# An antibody Fv against the fission yeast protein C1783.01

The target was the uncharacterized FAD-binding protein C1783.01 of Schizosaccharomyces pombe, possibly a single domain of it.

Target sequence: YGIFAAPILDVRVLTNPGAVKRTYNLCLDISKYPLLEGKDWKIGGSFGIMPPNSDAEVLHLAHLLKIPQHELYVTKVLRTNGGRWPTIWGEDKPRCLYTSLYHIFKWCSDFISKPPTKSLIRLLAEHTLNPVEKSVLLALSDFRQDESYCRICTQSCVTLPDILEAFPSCHPPVDHLISALPQLMPRWYSISNDPSLANKRLEMAFTVQEYHSPNGQSRTGICTGFLEDLALAFLKARHDGSLANKKFTVPMFRGVQQNPFAK

Starting Fv: VH: EVQLVQSGAEVKKPGESLRISCKGSGYTFTEYYMHWVRQAPGQGLEWMGGISPNSGGTGYNQKFKGRVTISADKSISTAYLQWSSLKASDTAMYYCARSYLLGYEQSWFDPWGQGTLVTVSS VL: AIQLTQSPSSLSASVGDRVTITCSATQSLSYMHWYLQKPGQSPQLLIYLGSDRASGVPDRFSGSGSGTDFTLKISRVEAEDVGVYYCMQSLQYPWTFGQGTKVEIK

A model of the two together, with the target as the first chain:
Amino acid sequence: YGIFAAPILDVRVLTNPGAVKRTYNLCLDISKYPLLEGKDWKIGGSFGIMPPNSDAEVLHLAHLLKIPQHELYVTKVLRTNGGRWPTIWGEDKPRCLYTSLYHIFKWCSDFISKPPTKSLIRLLAEHTLNPVEKSVLLALSDFRQDESYCRICTQSCVTLPDILEAFPSCHPPVDHLISALPQLMPRWYSISNDPSLANKRLEMAFTVQEYHSPNGQSRTGICTGFLEDLALAFLKARHDGSLANKKFTVPMFRGVQQNPFAK
Amino acid sequence: EVQLVQSGAEVKKPGESLRISCKGSGYTFTEYYMHWVRQAPGQGLEWMGGISPNSGGTGYNQKFKGRVTISADKSISTAYLQWSSLKASDTAMYYCARSYLLGYEQSWFDPWGQGTLVTVSS
Amino acid sequence: AIQLTQSPSSLSASVGDRVTITCSATQSLSYMHWYLQKPGQSPQLLIYLGSDRASGVPDRFSGSGSGTDFTLKISRVEAEDVGVYYCMQSLQYPWTFGQGTKVEIK
């Protein structure tokens, strides 16, 4: 399956007055989605959205890694050891990628939604010059105990940028870092209408997921934050009368269908 | 040309019931939320509550919860504010206002109705 | 609830003066909305999303700020700018307004 750029046809705010959470409905144009012969969308089915990291997060990470802005966008040949990059199906074959560090961080690397693994923290420790900073990172990565790692990294929602900020003498090689980072994974949503009856339109609802960083900043989930940004930009363009001059698309793909009789 | 037209001024006695209305025109009524805002004489603005006309879902400022009922009839593009038992302290100007966007921080009132003056005195 | 405090509570200005109204919030916000209530009229939207002018609002009006401190500025006040100015937040229900700033024009 390829990723399809589904145009947004409509946005509706579903949040009731007084609600603590924000909820939206998106209507997507799937009329040009490539389907297998004789197959159509099914009610109660699912689909995946491939959310990118925000440009702000990518540029912030590049700054922390001391990547010059012009090098961030240069096309490079990157060799993989196996097929998780940049695939959603887990292709296992090694290959060469012709891409940029920007594209890798934007679409392929998950450095926000999960705390760094102990293996990643060990890589960071190996490239940390300050002895005090190094000893802290080594303690966090110690496989013999989990107490410090769970308390600091998991429970506090620590991200790779948070660690790079806290440990300024840490300078990992970028190619090693890319190899160690988890892949961005799709987020799965239920189809809330019957697209076969709605003539190639797909509706979905989502609620914005919010959390707080260790220093108290409000953060949103990668996918629901991305969808909210699109929804709000669409609504503003409709308000301003500029909607016809703009395109809003959601990168999506049809889910793997379960046997409908094996619920 | 979006317009909100409210029902006329009311003079009531304490304990009486009252329902005032706000009719929207020039837009799709069910695609926007409708809110009620109170202005007591010589005072500022207070959000009372709002309604989604499509779903009927309501939310109230705790100060007014249980004292007023907000409803809508989407077939005639009209929202309502209702008291079962008025008090003299309910004397105020009442505005309806449409909210354009309902994301947090990205909602504002445009337009406002002309206001309905409610006077409650013995 | 998020409280909004406007300053000053009232002011008197001459035509052509620069007017600055501030709105301080008890919690951090990204955007402030501003309304003008002219004498005997309902409120009208002036500024939304912190700095965007509503349709028909002259460019002498501007909004700025972030965090807890927001400002509305009138670069050169005109006689028609008389009324009460309100800031409003929509981050958290109940939505709240500032207490108002009365502007009189000499």

The site included a helical surface running from Glu228 to His239, the strand residues Val13, Tyr24, Glu210 and Ser218, and loop residues from Thr15 to Arg22. Antibody residues are marked HC (heavy chain) or LC (light chain), and unmarked residues belong to the target. Numbering is sequential along each chain.

All structures and binding outcomes described here were computed, not measured. The starting Fv had no reliable predicted position on the target.

## 1. HC G59N/L101D

The opening round replaced HC Gly59 in CDR-H2 and HC Leu101 in CDR-H3, neither of which had assignable contacts. The variant ranked just as poorly as the start and was dropped. It still could not be placed reliably.

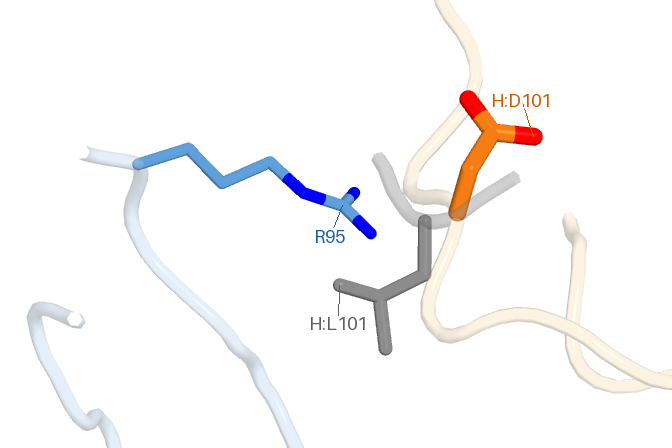
HC L101D near Arg95, with the old binder laid onto the new pose, the old side chain gray, the new one orange and the target blue. Dashes in these pictures mark polar contacts in a single prediction; only those that persist from model to model count as bonds in the text.

## 2. HC L101D and LC L91Y/Q92R

HC L101D returned alongside two CDR-L3 replacements, again in the unplaced starting Fv. This design ranked far higher and became the best design so far.

The Fv now had a defined pose. LC Arg92 formed a salt bridge with Glu210, despite lying near the like-charged Arg22. HC Asp101 grazed Val13, and LC Tyr91 made no lasting contact. The salt bridge plausibly anchored the pose, although no replacement was tested alone.

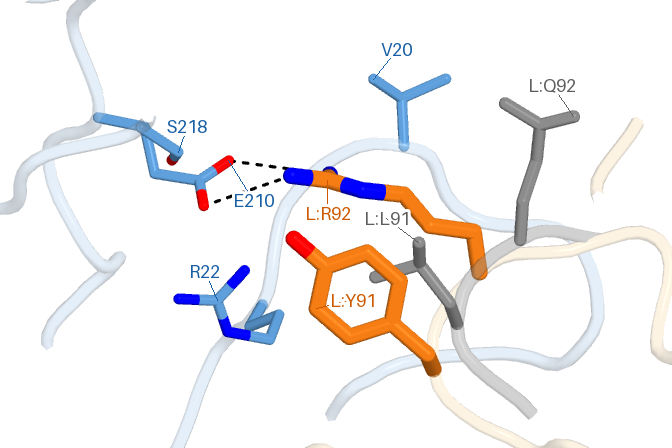
LC L91Y/Q92R with Val20, Arg22, Glu210 and Ser218.

## 3. HC E31S/N54S and LC Y91L

HC Glu31 in CDR-H1, HC Asn54 in CDR-H2 and LC Tyr91 all lacked stable contacts. Replacing them left the ranking about level, so the changes were not kept. The new residues were equally uninvolved, suggesting that LC Tyr91 had contributed little to the previous gain.

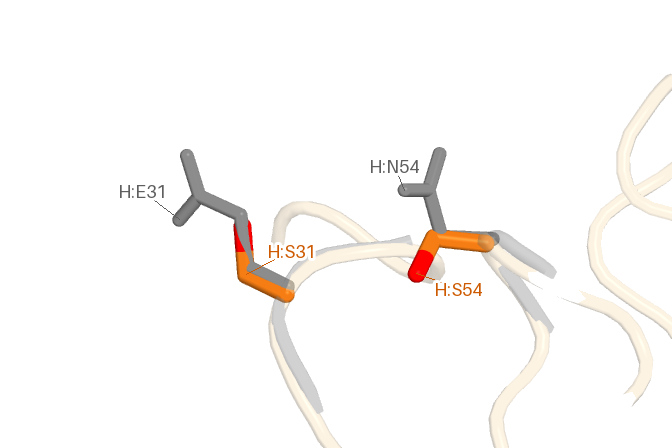
HC E31S/N54S, with no target residue close enough to draw.

## 4. HC D101Y and LC Y91L/R92Q

This round put an aromatic ring where HC Asp101 had grazed Val13, and reverted both the noncontacting LC Tyr91 and LC Arg92, the partner of Glu210. The variant underperformed in silico and was set aside.

HC Tyr101 lay against Val13 and Tyr24 and hydrogen-bonded to the latter, but the Glu210 salt bridge vanished and the pose shifted. HC Glu31 paired with Arg238 and HC Ser55 bonded to Asn16, while HC Leu102 left His239 and HC Tyr104 lost Tyr24 and Leu232. The new contacts apparently did not repay those losses.

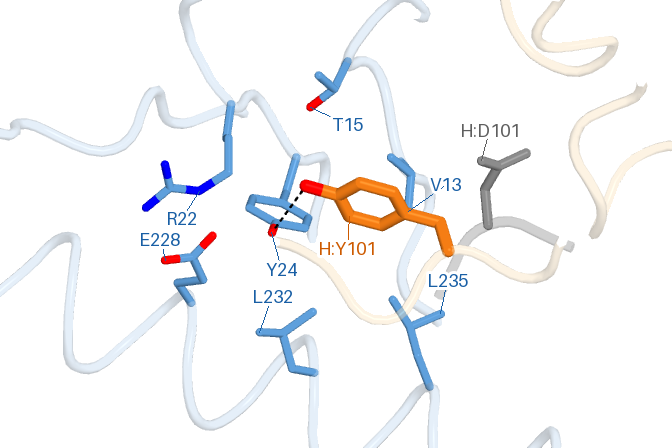
HC D101Y among target residues including Val13, Tyr24 and Leu232.

## 5. HC S52V/Y104R/Q106F and LC Y48S

HC Ser52 had brushed Asn16 and Pro17. In CDR-H3, HC Tyr104 had rested against Arg22, Glu228 and Leu232, with a backbone hydrogen bond to Tyr24, and HC Gln106 had also met Leu232. LC Tyr48, in the framework, had hydrogen-bonded to His239.

The variant was far less likely to bind, by the model, and was discarded. No dependable pose remained. With so much of the interface altered together, no single replacement could be blamed.

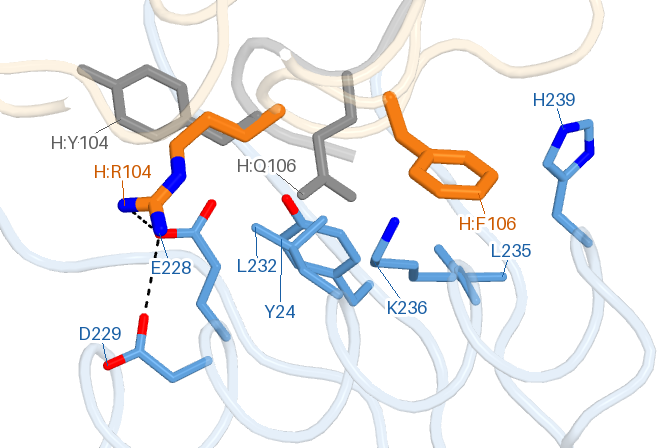
HC Y104R/Q106F with target residues including Tyr24, Glu228, Leu232 and His239.

## 6. HC D101P and LC Y91L/R92Q

Proline replaced HC Asp101 beside Val13, while the LC reversions again removed the arginine facing Glu210. The result ranked far worse and was rejected. The Fv could no longer be placed. Proline restricts the backbone and may have distorted CDR-H3, but the missing salt bridge could also have been responsible.

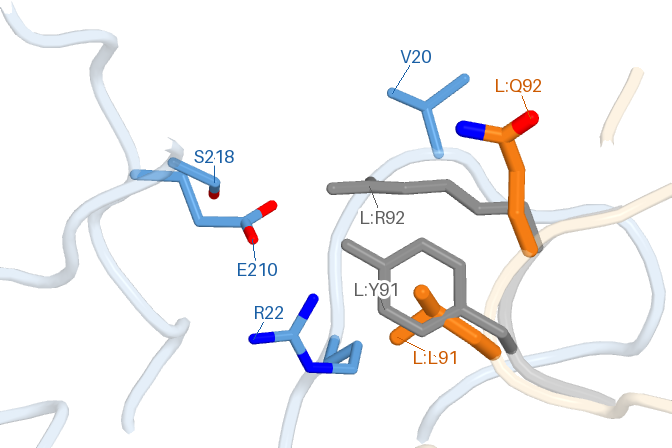
LC Y91L/R92Q with Val20, Arg22, Glu210 and Ser218.

## 7. HC D101M and LC Y91L/R92Q

Here flexible methionine took the position beside Val13, with the same reversions near Glu210. This variant also ranked far lower and was dropped, having no credible pose. Proline's rigidity therefore could not explain both failures. Rounds 4, 6 and 7 all removed LC Arg92 and HC Asp101, making either loss a plausible common cause.

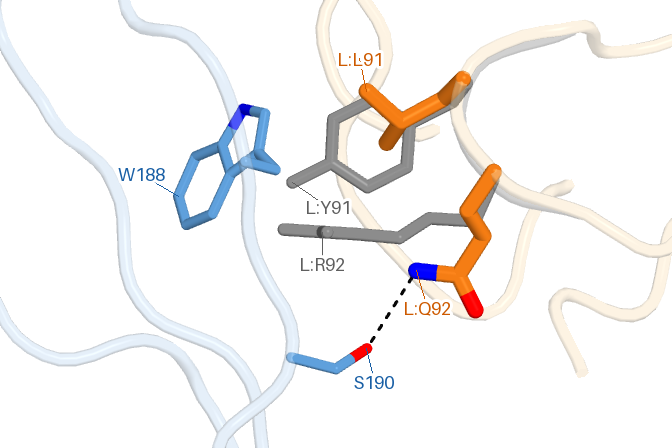
LC Y91L/R92Q near Trp188 and Ser190, with the old binder laid onto the new pose.

## 8. HC Y104R/S107N and LC Q27R/R92Q

HC Tyr104 had lain against Arg22, Glu228 and Leu232, and LC Arg92 had paired with Glu210. HC Ser107 and LC Gln27 had no regular partners. The variant outperformed the best design so far in silico, and all four replacements were carried forward.

HC Arg104 kept the packing against Arg22 and Leu232 and the backbone bond to Tyr24, and added a salt bridge with Glu228. Arginine suits such a spot because its hydrocarbon stem can pack while its tip reaches an acid, though Arg22 was again a nearby like charge. LC Arg27 skimmed Ser218, while HC Asn107 and LC Gln92 made no stable contact. The new salt bridge probably compensated for the lost one, but HC Y104R was not isolated.

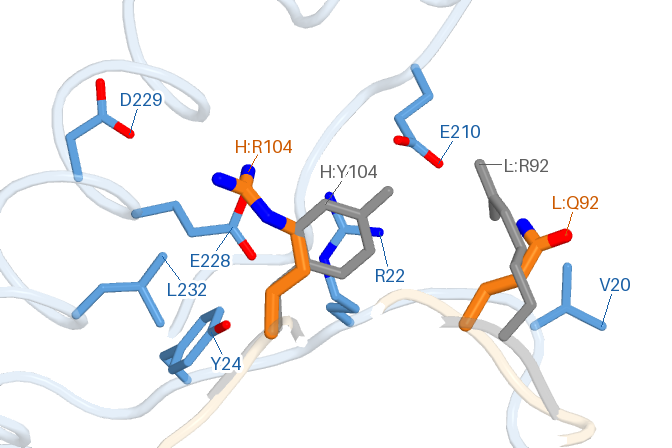
HC Y104R and LC R92Q with target residues including Arg22, Tyr24, Glu210, Glu228 and Leu232.

## 9. HC D101N and LC A54E

HC Asp101 by now sat against Val13, whereas LC Ala54 in CDR-L2 had no steady partner. The ranking hardly moved, and neither replacement was kept. HC Asn101 retained the packing and hydrogen-bonded to the Val13 backbone, HC Ser55 bonded to Asn16, and LC Glu54 stayed uninvolved. Such hydrogen bonds may gain little because they replace bonds to water.

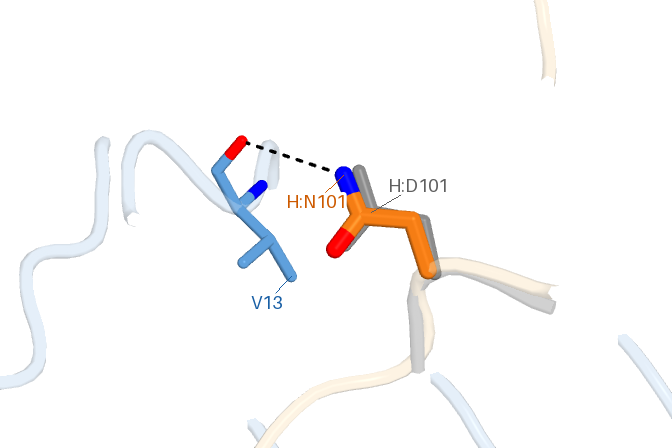
HC D101N beside Val13.

## 10. HC Q62Y/Y100H

HC Tyr100 in CDR-H3 had leaned on His239, and HC Gln62 in the framework had no lasting contact. The variant ranked about the same and was not adopted. HC His100 still met His239, suggesting that either ring served. LC Tyr91 also came against Arg22, without evident benefit.

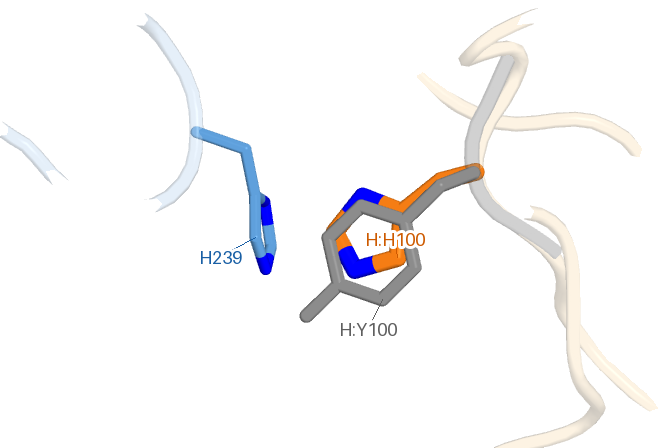
HC Y100H beside His239.

## 11. HC Y100H/D101Q

These neighbours had contacted His239 and Val13, respectively. By the model, binding was about as likely as before, so the best design so far stood. Both contacts survived, implying that HC position 101 did not need a negative charge in this background.

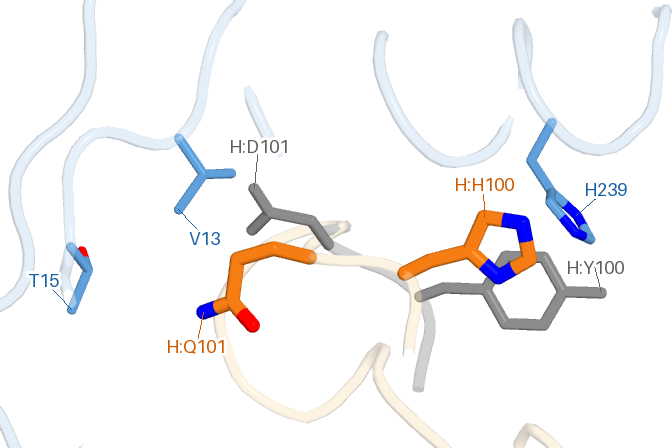
HC Y100H/D101Q with Val13, Thr15 and His239.

## 12. HC Y100H and LC Q92Y

The ring against His239 was exchanged again, together with the noncontacting LC Gln92. No clear change in rank followed, and the pair was left out. HC His100 held its contact, while LC Tyr92 packed against Glu210 and hydrogen-bonded to it. The contacts did not explain why this brought no gain.

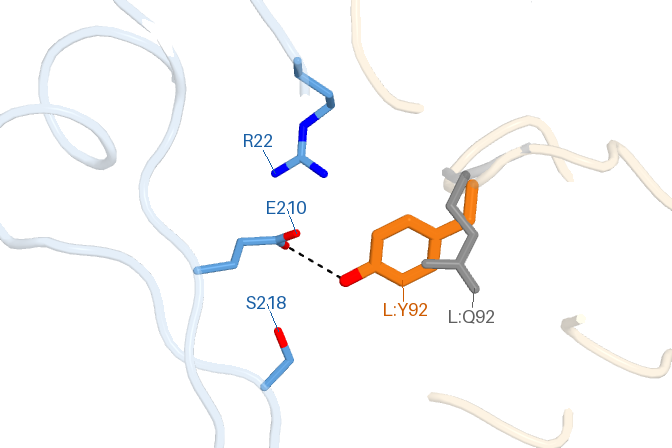
LC Q92Y with Arg22, Glu210 and Ser218.

## 13. HC Q62Y/Y100H/D101N and LC A54F

Of these four positions, only HC Tyr100 and HC Asp101 had engaged the target, at His239 and Val13. The combination ranked slightly higher and became the best design so far.

HC Asn101 stayed against Val13, HC His100 only brushed His239, and neither HC Tyr62 nor LC Phe54 found a stable partner. These contacts offered no clear reason for the small gain.

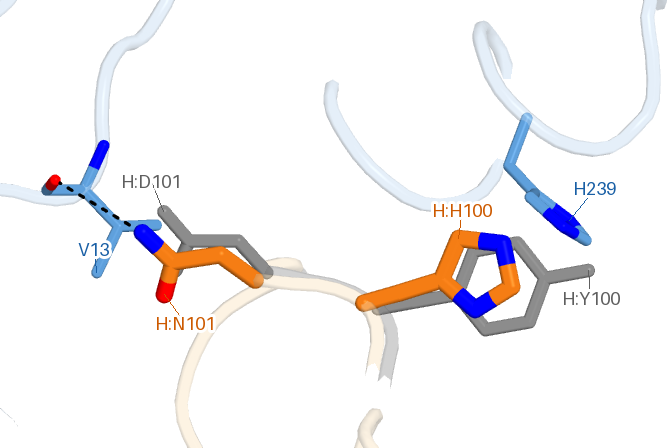
HC Y100H/D101N with Val13 and His239.

## 14. LC F54A/S90T

Neither LC Phe54 nor LC Ser90 in CDR-L3 had touched the target consistently. The variant held roughly the same rank and was not kept. The replacements made no steady contacts either, although LC Tyr91 gained a hydrogen bond to Glu210. LC Phe54 thus appeared dispensable.

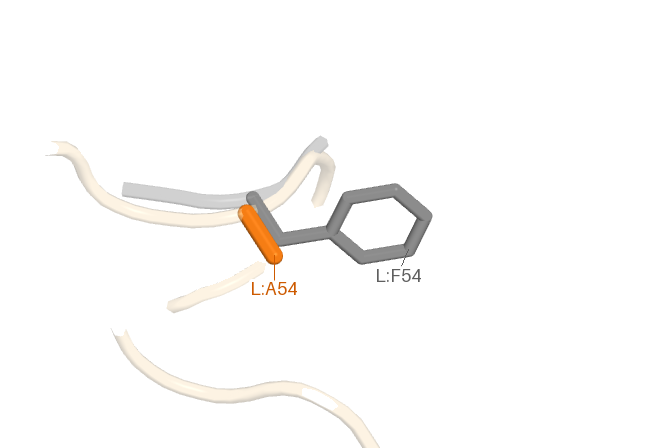
LC F54A, with no target residue near enough to show.

## 15. HC Y62Q and LC R27Q/F54E

LC Arg27 in CDR-L1 had skimmed Ser218, while HC Tyr62 and LC Phe54 had no regular contacts. Performance in silico was essentially unchanged, and the best design so far remained. LC Gln27 skimmed Ser218 too, and the others stayed uninvolved, suggesting that all three positions were tolerant.

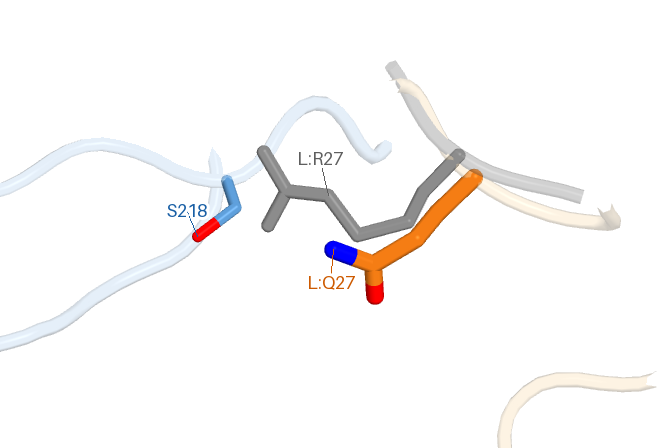
LC R27Q beside Ser218.

## The resulting design and the target's preferences

The best design overall came from round 13. It carried HC Q62Y/Y100H/L101N/Y104R/S107N and LC Q27R/A54F/L91Y, ranked far better than the start, and had a confidently predicted interface.

Final Fv: VH: EVQLVQSGAEVKKPGESLRISCKGSGYTFTEYYMHWVRQAPGQGLEWMGGISPNSGGTGYNYKFKGRVTISADKSISTAYLQWSSLKASDTAMYYCARSHNLGREQNWFDPWGQGTLVTVSS VL: AIQLTQSPSSLSASVGDRVTITCSATRSLSYMHWYLQKPGQSPQLLIYLGSDRFSGVPDRFSGSGSGTDFTLKISRVEAEDVGVYYCMQSYQYPWTFGQGTKVEIK

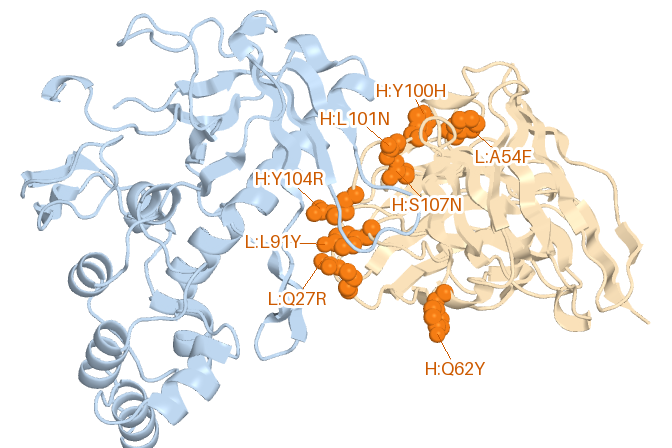
The final complex, with the target pale blue, the binder pale orange and side chains that differ from the start as orange spheres.

The predictions favored an interface centred on CDR-H3. At HC position 104 they pointed to a long, positive side chain that paired with Glu228, packed against Arg22 and Leu232, and preserved the backbone bond to Tyr24. Every improved design had an arginine paired with a target glutamate, either there or at LC position 92 facing Glu210.

Mostly hydrophobic side chains covered the rest of the helix: HC Leu102 on Leu235 and His239, HC Trp108 on His239, and LC Leu49 on Lys236. HC Gln106 added a hydrogen bond to the Leu232 backbone. At the target loop, the rings of HC Tyr33 and LC Tyr93 lay against Pro17, with HC Tyr33 hydrogen-bonded to the backbone of Thr15 and HC Gly59 to that of Pro17. These roles came from the modelled structure and were not tested singly.

Once HC Arg104 was present, the predictions accepted tyrosine or histidine at HC position 100 and aspartate, asparagine or glutamine at HC position 101, while extra peripheral hydrogen bonds earned little. They disfavored replacing several helix-facing residues at once, and changing HC Asp101 while giving up the Glu210 salt bridge with none to Glu228 in its place.